Interviewer: The target is a CAP domain-containing protein from Xanthovirga aplysinae: MRNLFLLFIFSTSLFLFSCDNNEVFPEENPTDDNVENEGGSDESSINAEILNLVNLHRSSIGKPPLEANEVLFEEAKKHTEYMISIDDINHDGFDERADRIREAVNGSSVAENVAYGYPTAEDVVNGWLNSPGHRKNIEGDYTLSGISALRNKNGVYFYTHIFLKQ

The starting nanobody, numbered sequentially, is: QVQLVESGGGLVQPGGSLRLSCVDSRSIVSISFANWYRQAPGKERELVAALTTSGRTHYADSVKGRFTISRDNAKNTVYLQMRDLKPEDTAVYYCNLALVDPGSPLPWGQGTQVTVSS

Backbone model:
Amino acid sequence: MRNLFLLFIFSTSLFLFSCDNNEVFPEENPTDDNVENEGGSDESSINAEILNLVNLHRSSIGKPPLEANEVLFEEAKKHTEYMISIDDINHDGFDERADRIREAVNGSSVAENVAYGYPTAEDVVNGWLNSPGHRKNIEGDYTLSGISALRNKNGVYFYTHIFLKQ
Amino acid sequence: QVQLVESGGGLVQPGGSLRLSCVDSRSIVSISFANWYRQAPGKERELVAALTTSGRTHYADSVKGRFTISRDNAKNTVYLQMRDLKPEDTAVYYCNLALVDPGSPLPWGQGTQVTVSS
């Protein structure tokens, strides 16, 4: 009777039917920054924007916001770096990562979304929300968040978003 | 094995137009979220345009108003219509797809060369 099973619909189930249609999201304007407050607005800024968009979605369905957590961020960053290093998105090492996080923050359930190739925070959040398994993680009963978006050598973003219930 | 193939590049004078195509050579993959990148000699690859699954578009500032990305679902093809081309648009153009499911990103294709010279 454990959520454990639900969390892992991974992968395998490329069931395919019935999906394409209902995941349309309302449009949002991209951030309009004629002002270039550079450097500091690269990876840390996109991480914050992803969390803001995820929390906006959660608010629209009556869920409390997720709070950013440094332990989850550091684990997300390590995984994003790993995925870049092998040019593959995956959940390798998730069980160990989840165990470390649960112990560090006295948590219970852990979930993870990954992605490649979305150029902005809005794009990746919409990409996850248009995928039922990934949307379930975003909408789940979690309290803490860690997000790391990093570009590879070709300027393409890899993403890891870790969710935890404390 | 799926392979994206870029075409439609060429030599053109400033102010000219070209239309690039990105097609799945095996017609196996539905192109739902596509990006165009470009790489000029000695520079890093940069995003030029993106077309989301829902049909939203966005563009690099340097090409806004001149470039248009679009999709023909019946042909499983994504286009980049380039107008008012400038010498700084000279580059090799590549397409790529976004994904959220585990797996390797599709390899970059050979790209298509666009050369704008007076």

Designer: All structures and binding effects here are computed estimates, untested by experiment.

Interviewer: The first round is A98->L + D101->F, in the binder's CDR3. A98 sits against target G117 and Y118, while D101 grazes target I89 and H134. Keep or toss, binding-wise?

Designer: Toss; predicted binding worsens sharply, and no reliable pose emerges. Leucine may crowd a space suited to alanine, though either edit could be responsible. The starting design remains our template, the best so far.

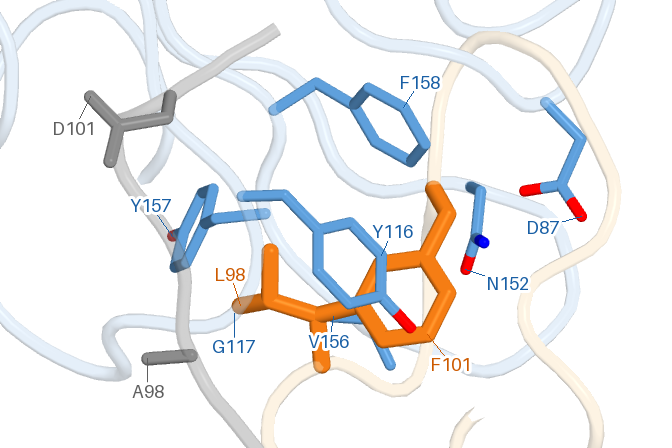
A98->L + D101->F overlaid on the earlier pose near target Y116, G117 and V156, with old side chains gray, new ones orange and target residues blue. Each close-up shows one of several predicted models, with close polar atoms joined by dashes; the text goes by what most predictions agree on, which may be fewer bonds.

Interviewer: Next is T52->V + G103->Y. T52, in CDR2, brushes target D123, and G103, in CDR3, makes a backbone-to-backbone hydrogen bond with target I89. Does this damage binding?

Designer: It does; modelled binding suffers badly, with no dependable placement. Glycine allows backbone shapes that tyrosine resists, which might matter for that bond.

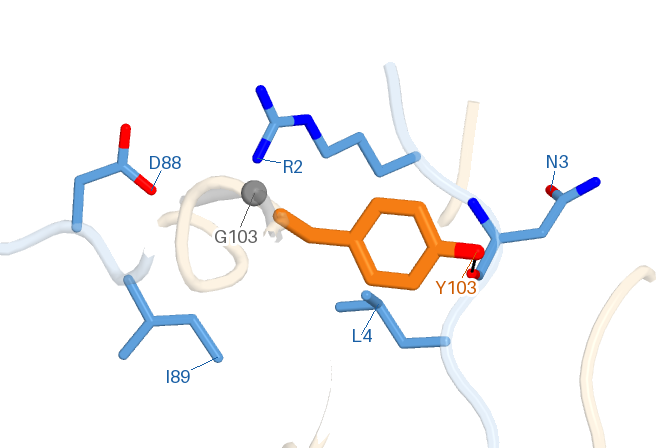
G103->Y with target residues including D88 and I89.

Interviewer: Take F33->W + R56->A. F33, in CDR1, rests on target Y118, P119 and D123. R56, in CDR2, forms a salt bridge with target E122. Does this give better affinity than the template has?

Designer: No, poorer predicted affinity, and the pose is uncertain. The larger ring may fit badly, but its effect can't be separated from removing the arginine.

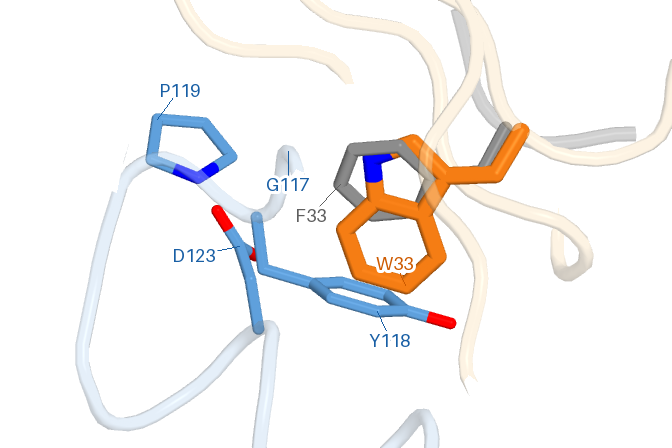
F33->W beside target G117, Y118, P119 and D123.

Interviewer: In CDR3, N96 hydrogen-bonds to target Y116, which L97 only skims. Is N96->Y + L97->M an upgrade or a downgrade?

Designer: A steep predicted downgrade, without a trustworthy pose. Tyrosine probably can't reproduce the short reach of asparagine's amide.

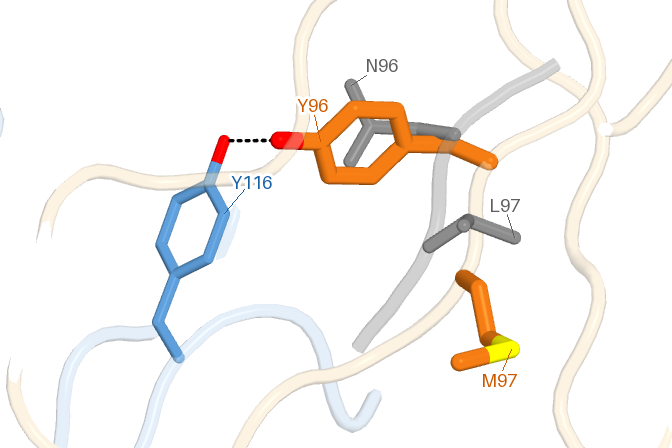
N96->Y + L97->M near target Y116.

Interviewer: Now R56->K + V100->Y. R56 pairs with target E122. V100, in CDR3, nestles against target Y118, W128 and H134, and its backbone hydrogen-bonds to H134. What happens to the strength of the complex?

Designer: It is predicted to weaken greatly, and the binding geometry is unresolved. Lysine retains the charge, so I suspect tyrosine is too bulky among those rings.

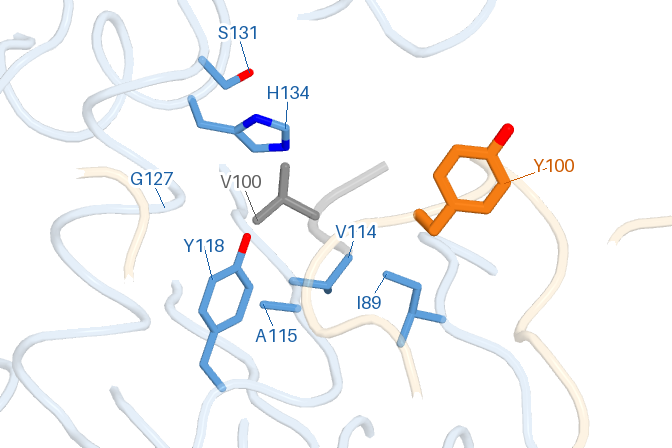
V100->Y overlaid on the earlier pose near target I89, Y118, S131 and H134.

Interviewer: What about F33->Y + S104->N? F33 lies on target Y118, P119 and D123, and S104, in CDR3, lightly touches target D87 and D88. Keep or toss?

Designer: Toss; computed binding worsens, with no convincing pose. The added hydroxyl may be awkward to bury, although asparagine could also contribute.

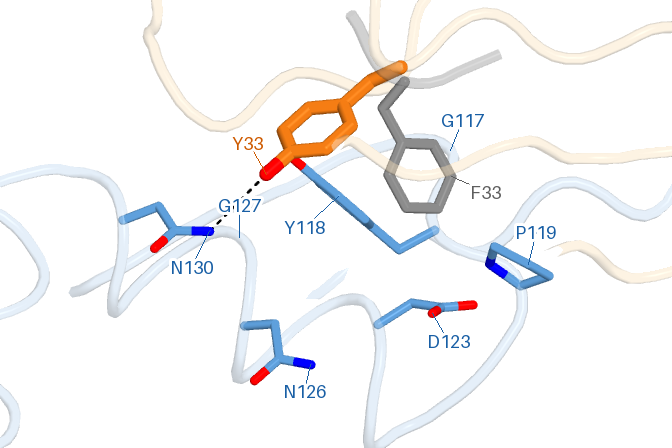
F33->Y near target Y118, P119, D123 and N126.

Interviewer: Consider R56->M + D101->E. R56 has its salt bridge to target E122, and D101 grazes target I89 and H134. Is binding damaged?

Designer: It isn't; predicted binding improves greatly, and this becomes the template. M56 has no persistent target contact, while E101 brushes target I89, S131 and H134. The salt bridge appears dispensable, but these contacts don't explain the gain.

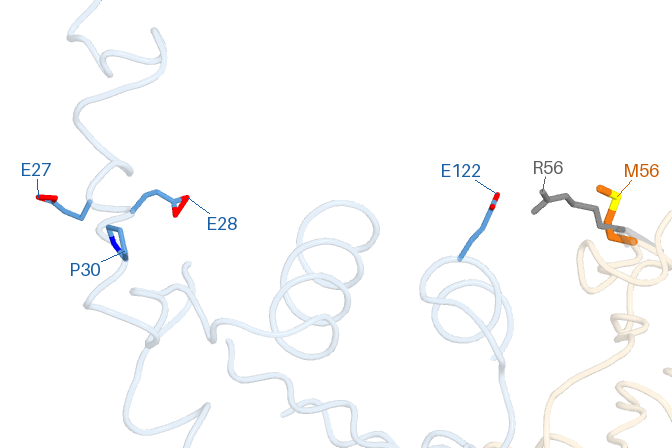
R56->M with target E27, E28, P30 and E122.

Interviewer: Then F33->Y + N96->S. F33 contacts target Y118, P119 and D123, and N96 bonds to target Y116. Better affinity than the template?

Designer: No, much poorer predicted affinity, and no settled pose. Serine may be too short to reach Y116, and tyrosine at 33 is again a suspect.

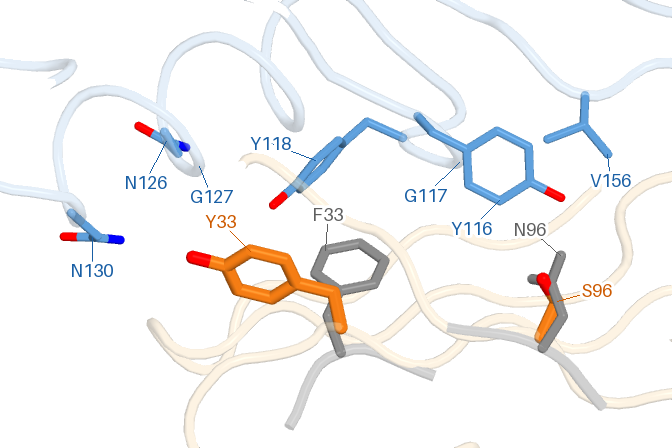
F33->Y + N96->S near target Y116, G117, Y118 and N126.

Interviewer: G103 bonds to the backbone of target I89, and P105, also in CDR3, leans on target D87 and Y116. Is G103->D + P105->G an upgrade or a downgrade?

Designer: A large downgrade in the model, which can't place the binder reliably. Exchanging where the loop is flexible and where it is stiff could upset its shape. Aspartate also brings negative charge toward target D87 and D88.

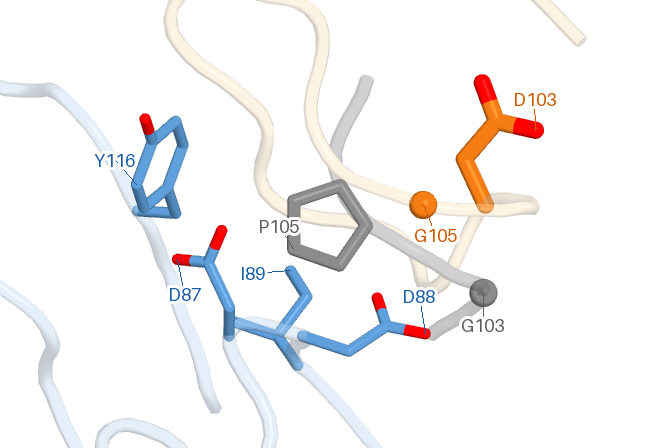
G103->D + P105->G near target D87, D88, I89 and Y116.

Interviewer: Next, L99->K + G103->N. L99, in CDR3, lies against target I89 and Y116 and hydrogen-bonds to the Y116 backbone. G103 bonds to I89. What does this do to the complex?

Designer: It weakens it severely in the prediction, leaving the pose in doubt. Lysine would put charge on a hydrophobic patch, and the loop again loses its glycine.

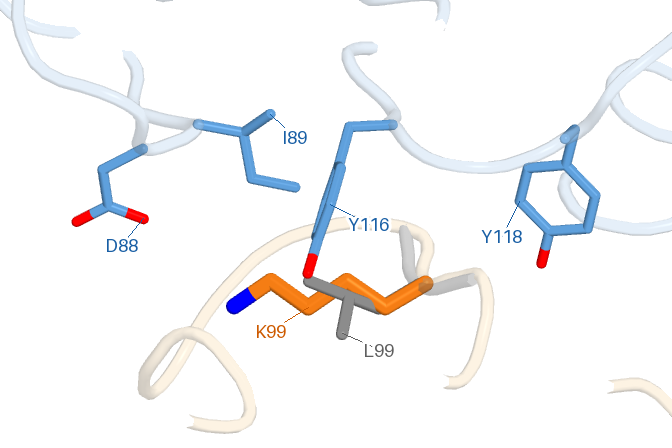
L99->K near target D88, I89, Y116 and Y118.

Interviewer: L97 skims target Y116, and A98 sits against target G117 and Y118. L97->A + A98->L: keep or toss?

Designer: Toss; expected binding falls a long way, with no credible pose. Both variants with L98 fare poorly, suggesting little room there, though neither isolates it.

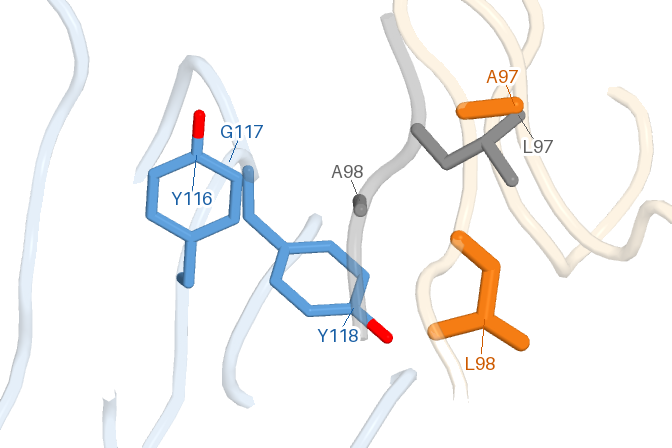
L97->A + A98->L overlaid on the earlier pose beside target Y116, G117 and Y118.

Interviewer: Now S54->D + E101->L. S54, in CDR2, has no lasting target contact, and E101 brushes target I89, S131 and H134. Does this harm binding?

Designer: It doesn't; modelled binding improves, and both edits enter the template. D54 just reaches target N130, and L101 grazes target I89 and H134. Position 101 apparently needs no negative charge, but such light contacts leave the gain unexplained.

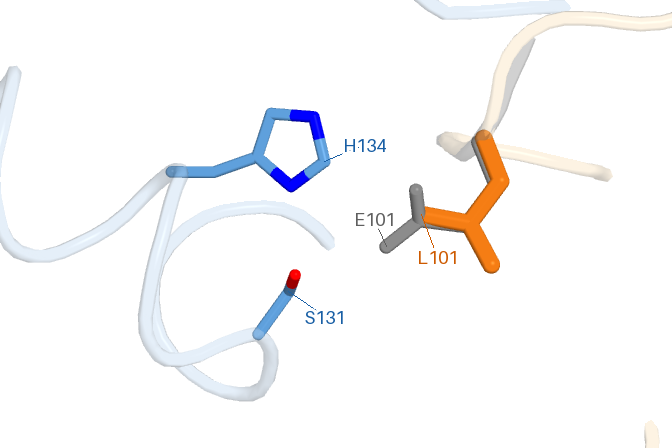
E101->L near target S131 and H134.

Interviewer: F33 rests on target Y118, P119 and D123, while P102, in CDR3, skirts target I89, N90 and H91. Does F33->I + P102->S beat the template's affinity?

Designer: No, predicted affinity is far poorer, and the placement is unreliable. Isoleucine lacks phenylalanine's flat face, and serine may loosen the loop.

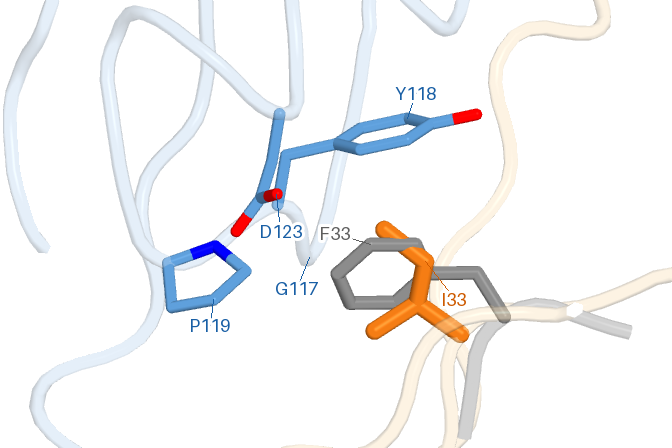
F33->I beside target G117, Y118, P119 and D123.

Interviewer: Take L99->K + G103->L. L99 contacts target I89 and Y116, and G103 bonds to I89. Upgrade or downgrade?

Designer: A major predicted downgrade, again without a firm pose. Aromatic, acidic, polar and aliphatic replacements at 103 all accompany losses, hinting that glycine matters. Lysine at 99 could equally hurt here.

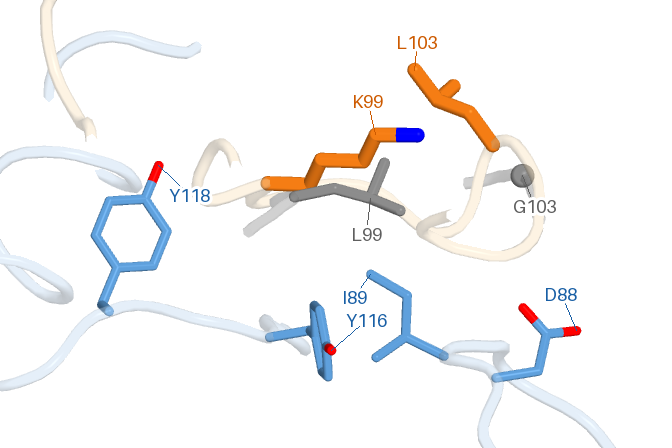
L99->K + G103->L near target D88, I89, Y116 and Y118.

Interviewer: And L99->I + S104->R? L99 lies against target I89 and Y116, bonding to the latter's backbone. In this template, S104 hydrogen-bonds to target D88. What happens to the complex's strength?

Designer: It is predicted to strengthen, so both edits stay. I99 preserves leucine's packing and backbone bond. R104 trades the D88 bonds for hydrogen bonds to the backbone of target I86 and D87, while binder P105 loses its D87 contact. Arginine's reach and charge may suit this acidic loop, though neither edit is tested alone.

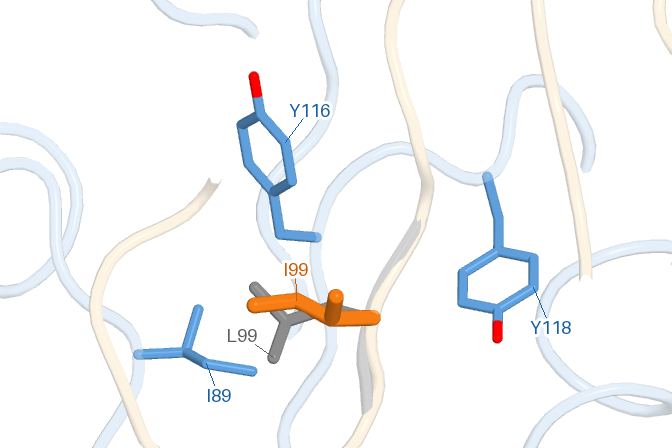
L99->I near target I89, Y116 and Y118, with the old binder overlaid on the new pose.

Interviewer: Which design is best overall?

Designer: That one, carrying S54->D + R56->M + L99->I + D101->L + S104->R. It has a confidently modelled interface and far better predicted binding than the start: QVQLVESGGGLVQPGGSLRLSCVDSRSIVSISFANWYRQAPGKERELVAALTTDGMTHYADSVKGRFTISRDNAKNTVYLQMRDLKPEDTAVYYCNLAIVLPGRPLPWGQGTQVTVSS

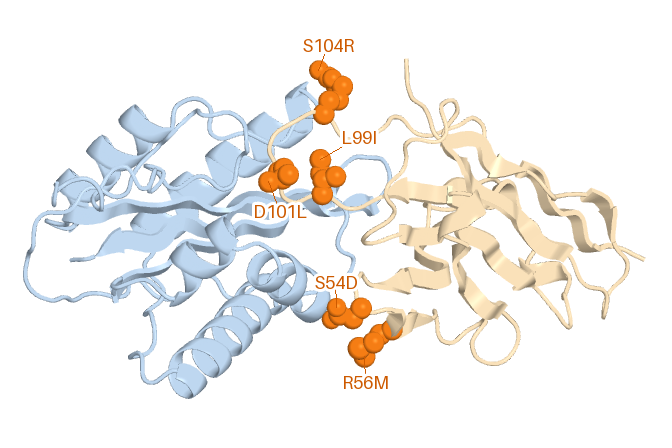
The final complex, with the target pale blue, the binder pale orange and side chains changed from the start as orange spheres.

Interviewer: What does this target want from a binder?

Designer: The predictions favor a CDR3 fitted closely to target I89 and Y116 through Y118. That means an amide at binder position 96, a small residue at 98, aliphatic side chains at 99 and 100, and glycine at 103. Beside them, R104 reaches the target's I86 and D87 backbone, and P105 rests on Y116.

Elsewhere, binder F33 covers target Y118, P119 and D123, N35 bonds to target G117, and H58 to target D123. The framework helps too, with Y37, R45 and W108 against the target's N154 and V156 patch, and L47 on target P119.

The predictions disfavor bulk at 98 or 100, lysine at 99, and replacing F33, N96 or G103, although all that evidence comes from paired edits. They leave more freedom at 54, 56, 101 and 104, and the salt bridge to target E122 appears unnecessary.